# A nanobody against a DUF4362 protein, one mutation at a time

The surface this nanobody covers is a patch of beta strands and adjoining loops on a DUF4362 domain-containing protein from Bacillus weihaiensis. It mixes nonpolar side chains with charged ones, mostly acidic. All structures here are modeled, and the effects on binding are estimated from them, with no experimental test.

Target sequence: MNENELSRGVSSDFIPSVEDIVDSHGDIRNLETFFTYLEKVSEKVPETIRVVKYTTEGAPIIHDLAYDGENHIISTIDSTRDEFGQGDISRAICKSIEKEEMVDRTDYSLSGCDVVEHDRLILVEWE

Starting nanobody: DVQLVESGGGLVQPGGSLRLSCAASESLSSRDLMAWYRQGPGEQRELVAVITSDGETAYADSVKGRFTISRDNAKNMVYLLMSNLRPEDTAVYYCNRFTGGPWGQGTQVTVSS

A model of the two together, with the target as the first chain:
Amino acid sequence: MNENELSRGVSSDFIPSVEDIVDSHGDIRNLETFFTYLEKVSEKVPETIRVVKYTTEGAPIIHDLAYDGENHIISTIDSTRDEFGQGDISRAICKSIEKEEMVDRTDYSLSGCDVVEHDRLILVEWE
Amino acid sequence: DVQLVESGGGLVQPGGSLRLSCAASESLSSRDLMAWYRQGPGEQRELVAVITSDGETAYADSVKGRFTISRDNAKNMVYLLMSNLRPEDTAVYYCNRFTGGPWGQGTQVTVSS
Repeated sequence: MNENELSRGVSSDFIPSVEDIVDSHGDIRNLETFFTYLEKVSEKVPETIRVVKYTTEGAPIIHDLAYDGENHIISTIDSTRDEFGQGDISRAICKSIEKEEMVDRTDYSLSGCDVVEHDRLILVEWE
Repeated sequence: DVQLVESGGGLVQPGGSLRLSCAASESLSSRDLMAWYRQGPGEQRELVAVITSDGETAYADSVKGRFTISRDNAKNMVYLLMSNLRPEDTAVYYCNRFTGGPWGQGTQVTVSS
């Protein structure tokens, strides 16, 4: 009987922590935590955040950003709960977070990553 | 906080190998990312390698394929196996938690032709 295996495989619905940044298709909770993180990076203070996004099917994609207080950001993208994707954990060493201001939004992206798939948007802040 | 002591450095010829060791004074946390850094003369400290508690790794481009980070949680040790060493690998090597903590004295690696 594989009830135990089924339980282990699906009983862990992912629930973001109270401090996690959660991007529900553009509705972002704890956005101020992201700005505090950017401030810590500018001050060269180590800090880690988690940004949770959802696929169109509702699977969480978990993006951890760990800053070491020097000039390195470890970007970890956990897609293991996305049954329609590759379902893996991908990790890169990145140099910076870049800000691009536009008329109606500001984009925040990773830059200088040794795995190019991590050179991508973290968040979009709408005006 | 946790004290980390680096050892195993020395003088080595190009193409040689060294194994660095990092001894932790307390048990390393299951959530700690552990890392090796290095600082060459007049340079900023740069990340060399990182390892998770479950053994996942990442490496700087300059050392990929030549260096291997590992950890032994039972012994509270982190290691860096350096192979095919080059003069540009000359630096003081430091072990630390990726997200901060006091720096140790490091261990000098000198690669001299």

Residues are numbered sequentially along each chain, without an antibody numbering scheme. Every mutation is in the binder, and each mutant is built from and compared with the best design so far.

## Where the three CDRs meet the target

What does L33W do in CDR1, where Leu33 only grazes the target's Ala66?

Result: Predicted affinity rises sharply, and the mutation is kept. Trp33 rests against Ala66, so the larger side chain probably fills a gap. Other contacts shift too: binder Glu56 gains a salt bridge to target Arg91, and binder Asp61 a backbone hydrogen bond to target Asp114, while binder Ala58 leaves target Ile93.

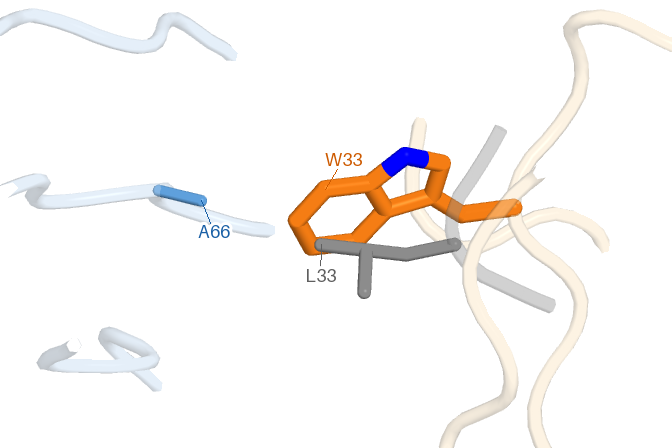
L33W beside target Ala66, with the old side chain in gray, the new one in orange and the target in blue. In every panel, a dashed line is a polar contact in that particular model; the text follows the consensus of the predictions, so the two can differ.

In CDR2, Thr57 brushes the target's Arg91. How does T57Y fare?

Result: Predicted binding is essentially unchanged, and Thr57 stays. Tyrosine makes the same faint contact, so its ring seems to add little.

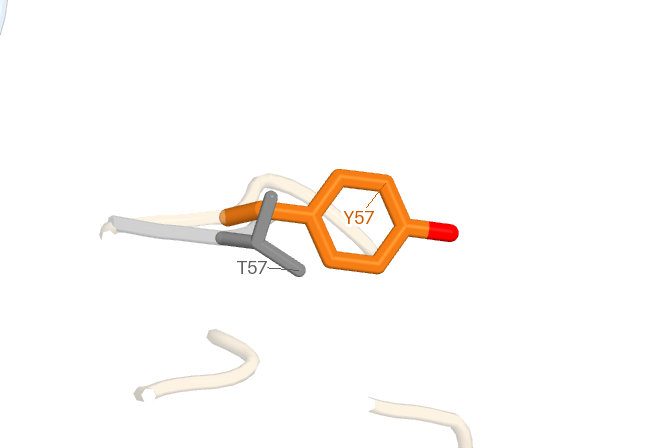
A close-up of T57Y.

Phe98 in CDR3 lies against target Ala66, Tyr67, Asp68 and Ile74. What happens with F98I?

Result: The mutant ranks far worse and is dropped. Its placement on the target is too uncertain to read contacts from, but the outcome suggests that being nonpolar is not enough here.

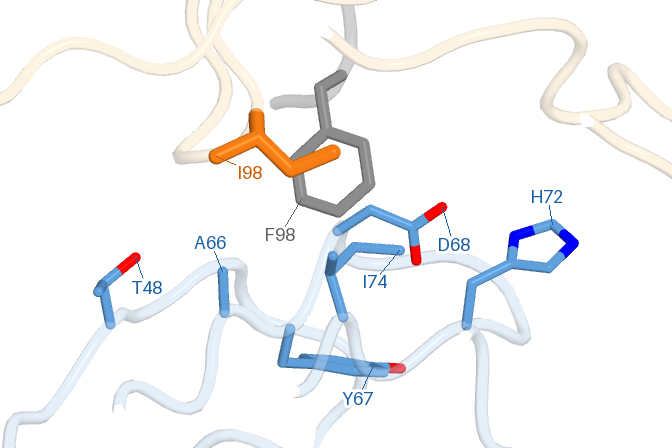
F98I with target Ala66, Tyr67, Asp68, His72 and Ile74.

What about F98K, which offers Phe98's neighbors, including the acidic Asp68, a positive charge?

Result: Predicted binding is greatly reduced, and no reliable complex emerges. Any attraction to the target's Asp68 presumably fails to make up for the ring.

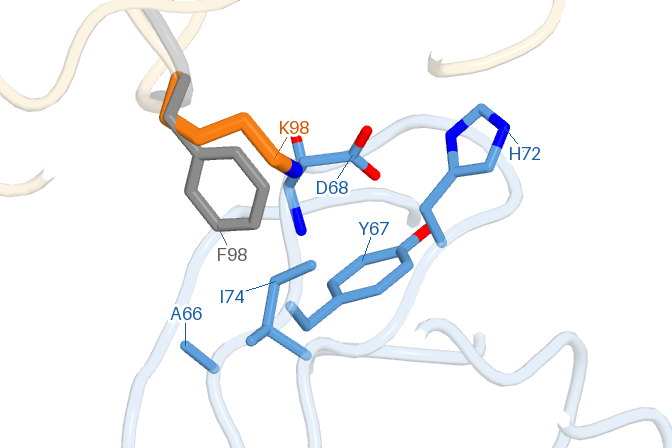
F98K overlaid on the earlier design's pose, near target Ala66, Tyr67, Asp68 and Ile74.

Next door, binder Thr99 sits against target Pro46. What follows when T99G removes its side chain?

Result: This mutant comes out ahead in the prediction and is carried forward. Gly99 forms a backbone-to-backbone hydrogen bond with target Asp68, while binder Trp33 and Trp103 gain contact with target Ile74 and Glu70, respectively. Glycine's flexibility may let the loop settle differently.

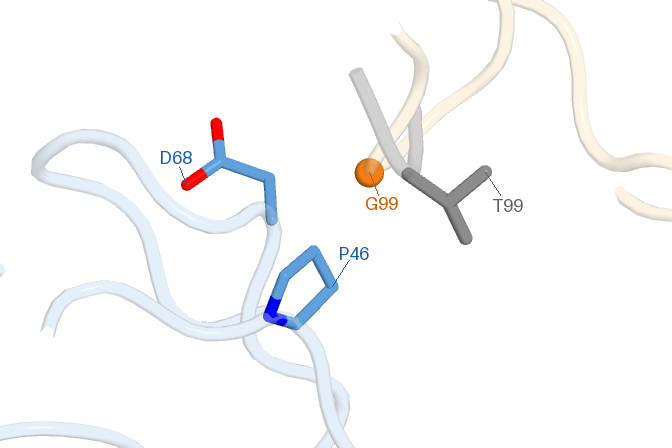
T99G with target Pro46 and Asp68.

## Around the target's Arg91 and Ile74

Ala58 in CDR2 now touches the target's Arg91. What does the bulkier A58L do?

Result: Predicted binding is improved, making this the best design so far. Leu58 reaches target Ile74 as well as Arg91, although binder Trp33 loses its packing against target Ala66. Leucine plausibly suits both the isoleucine and the hydrocarbon stem of the arginine.

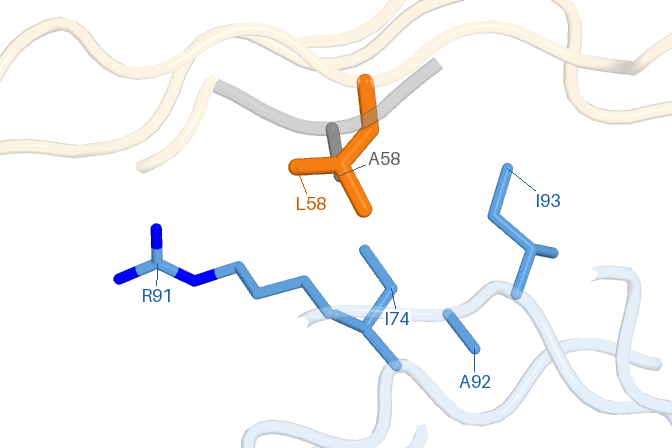
A58L with target Ile74, Arg91, Ala92 and Ile93.

Binder Asp54, also in CDR2, forms a salt bridge with target Arg91. Does lengthening it with D54E matter?

Result: The mutant ranks about the same, so Asp54 remains. Glu54 finds no lasting contact with the target, which suggests that the bridge contributes little.

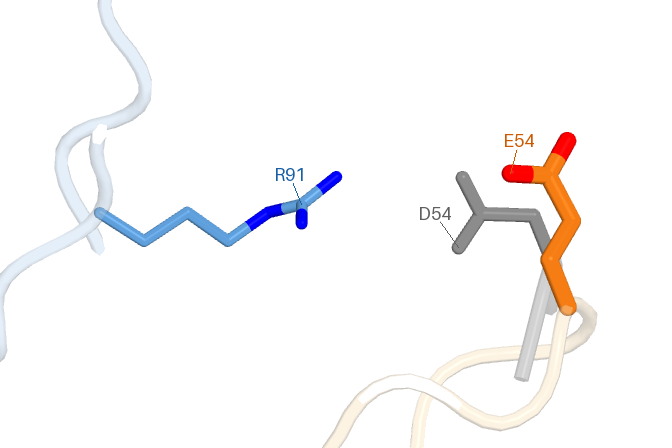
D54E with target Arg91.

How does F98E fare, putting an acid where the binder's ring meets target Ala66, Tyr67, Asp68 and Ile74?

Result: Predicted affinity falls steeply, and the binder cannot be placed with confidence. A negative charge probably sits poorly between Asp68 and nonpolar side chains.

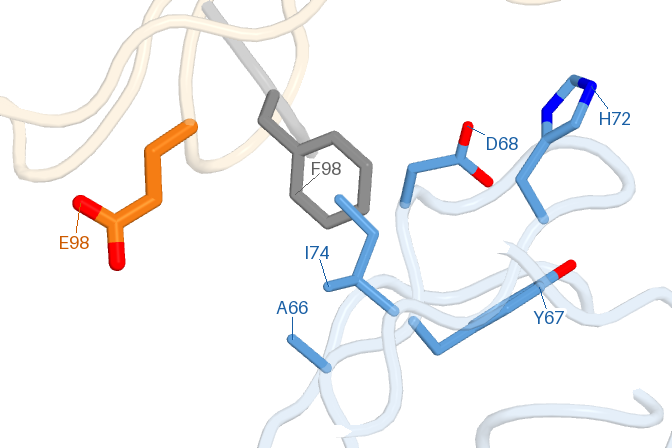
F98E overlaid on the earlier design's pose, near target Ala66, Tyr67, Asp68 and Ile74.

At this stage, Glu56 in CDR2 leans on target Arg91. What if E56A trims it back?

Result: Predicted binding holds steady, and the mutation is not adopted. Ala56 hardly reaches Arg91, so this contact also looks dispensable.

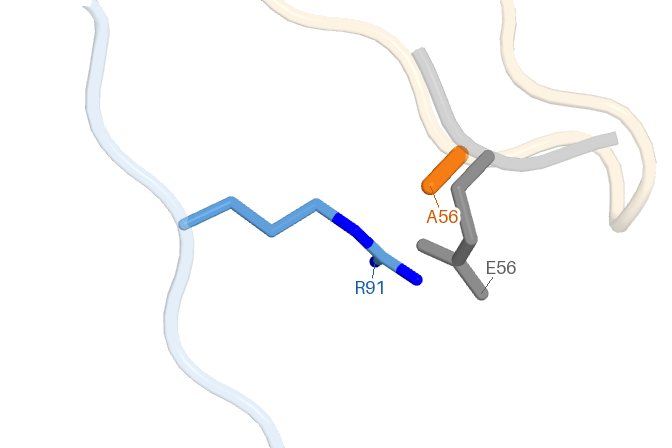
E56A with target Arg91.

## CDR3 and the surface around Asp68

Binder Gly99 now only skims target Pro46 and Asp68. What does a long, charged side chain bring in G99R?

Result: The mutant comes out behind in the prediction, and glycine stays. Arg99 gains a salt bridge with target Glu47, so the new contact does not explain the loss. Fitting so long a side chain may cost more than the bridge returns.

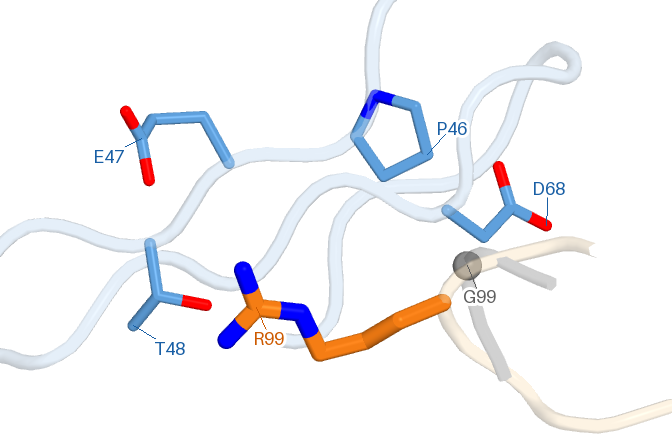
G99R with target Pro46, Glu47, Thr48 and Asp68.

F98H keeps an aromatic ring where Phe98 contacts target Ala66, Tyr67, Asp68 and Ile74. How does it compare?

Result: It is predicted to diminish binding greatly. His98 still meets Ala66, Asp68 and Ile74 but loses Tyr67. The smaller, more polar ring probably covers this patch less well.

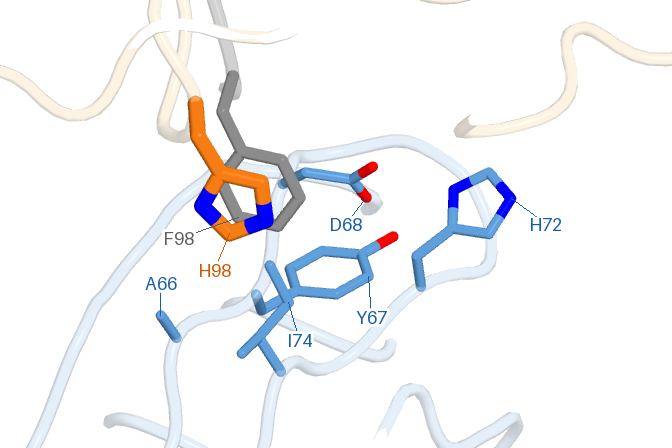
F98H with target Ala66, Tyr67, Asp68, His72 and Ile74.

## Across the CDR2 and CDR3 contacts

Tyr59 in CDR2 makes glancing contact with target Ile93 and Asp114. What is the effect of Y59Q?

Result: Predicted affinity stays about level, and tyrosine is retained. Gln59 touches the same pair just as lightly, as one might expect at the rim of an interface.

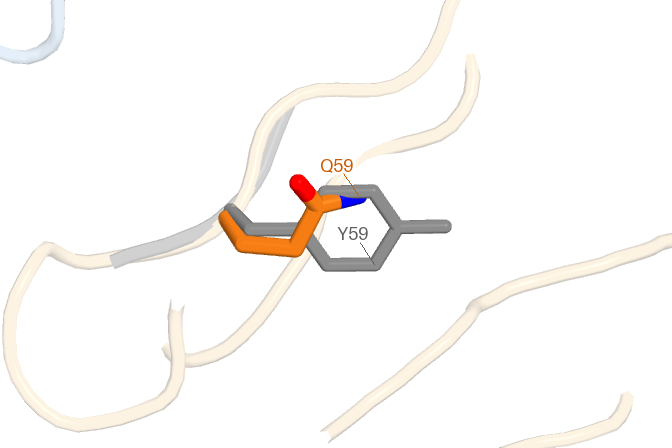
A close-up of Y59Q.

Binder Leu58 spans target Ile74 and Arg91. What happens when L58D sets an acid beside that arginine?

Result: The mutant ranks far worse, so leucine stays. Asp58 touches Arg91 without forming a salt bridge and loses Ile74, which binder Leu47 now contacts. Nonpolar bulk seems to matter more here than an opposite charge.

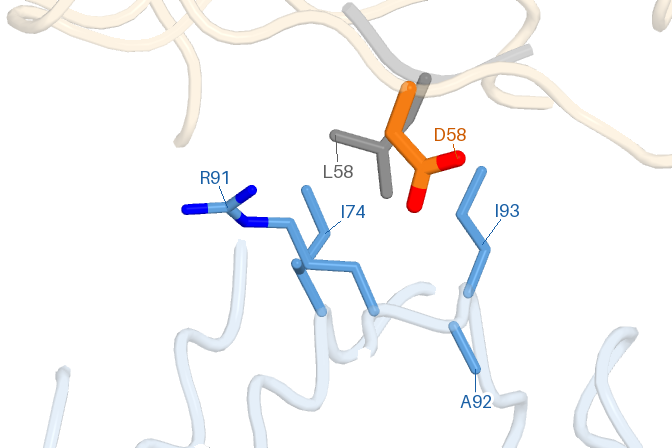
L58D with target Ile74, Arg91, Ala92 and Ile93.

What does the small, polar serine of F98S do where Phe98 covers target Ala66, Tyr67, Asp68 and Ile74?

Result: Predicted binding is much reduced, with no dependable model of the complex. Serine is probably too short to span these residues.

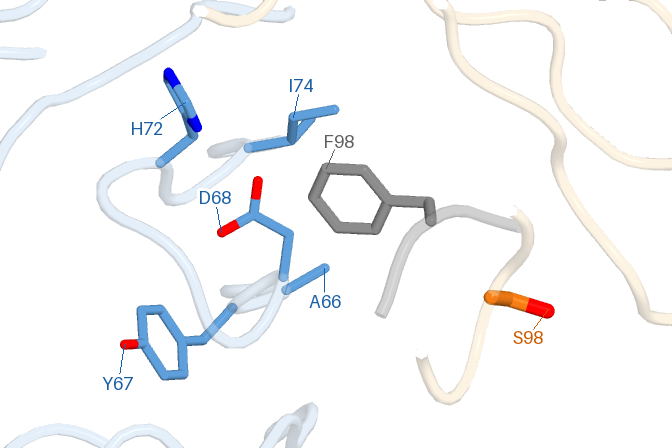
F98S overlaid on the earlier design's pose, near target Ala66, Tyr67, Asp68 and Ile74.

G99T restores the original threonine where Gly99 lightly touches target Pro46 and Asp68. How does it rank now?

Result: It ranks about the same, and Gly99 is kept. Thr99 grazes Pro46, binder Thr52 gains target Arg91, and binder Phe98 loses target Tyr67. Glycine's earlier advantage may therefore be modest or depend on the rest of the design.

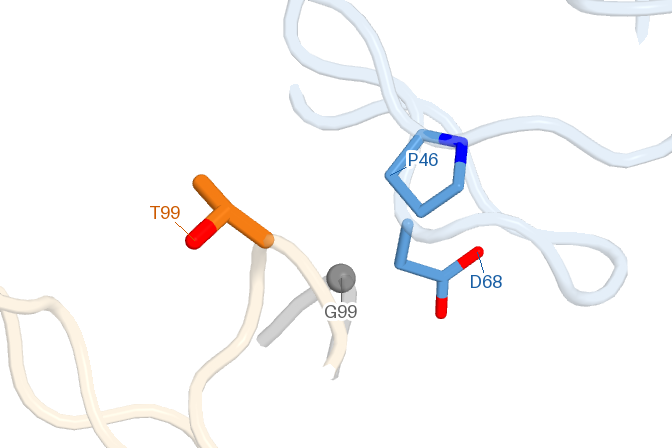
G99T with target Pro46 and Asp68.

How does F98M fare, with a flexible nonpolar chain replacing the ring that lies on target Ala66, Tyr67, Asp68 and Ile74?

Result: It comes out far behind in the prediction and is discarded. Its position on the target is unresolved, but as with isoleucine, a greasy side chain appears to be no substitute for the flat phenyl ring.

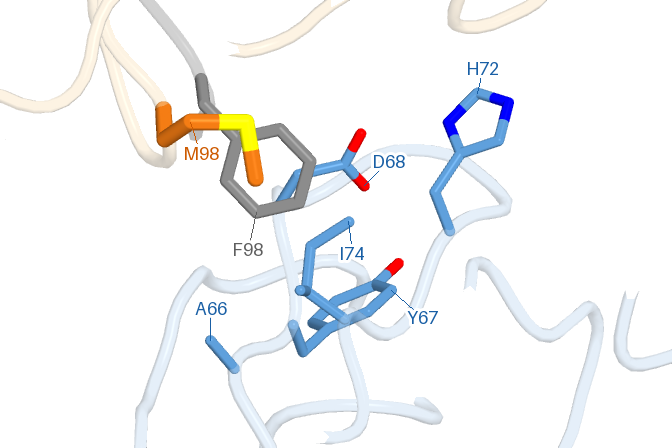
F98M with target Ala66, Tyr67, Asp68, His72 and Ile74.

## The whole interface

The best design overall carries L33W, T99G and A58L. It ranks far better than the starting nanobody, and its interface is predicted with confidence.

Final sequence: DVQLVESGGGLVQPGGSLRLSCAASESLSSRDWMAWYRQGPGEQRELVAVITSDGETLYADSVKGRFTISRDNAKNMVYLLMSNLRPEDTAVYYCNRFGGGPWGQGTQVTVSS

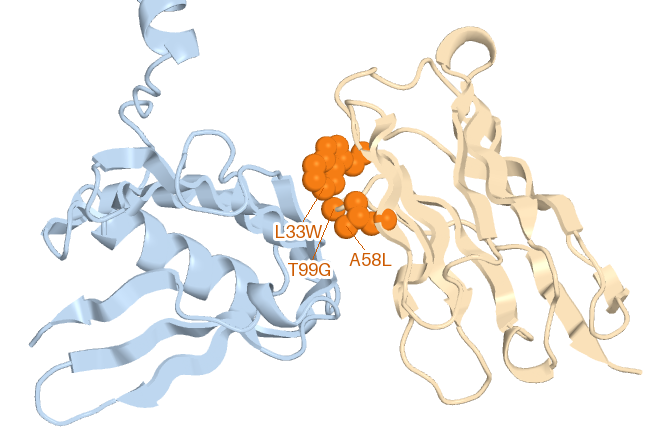
The final complex, with the target in pale blue, the binder in pale orange and the side chains that differ from the start as orange spheres.

The predictions favor a binder that covers the target's Ile74 and its neighbors with large nonpolar side chains. The clearest preference is for Phe98, over target Ala66, Tyr67, Asp68 and Ile74. Bulky Trp33 and aliphatic Leu58 join binder Val50 around the same isoleucine. In the model, framework residues Tyr37, Gln44 and Leu47 add hydrogen bonds to target Asp68, Asn71 and His72, respectively, though no mutant tests them.

Binder positions 54, 56, 57 and 59 each tolerate the one substitution tried, and position 99 accepts glycine or threonine in the final setting. The predictions favor keeping the phenyl ring at 98 and avoiding aspartate at 58 or arginine at 99, even though an opposite charge lies near each on the target.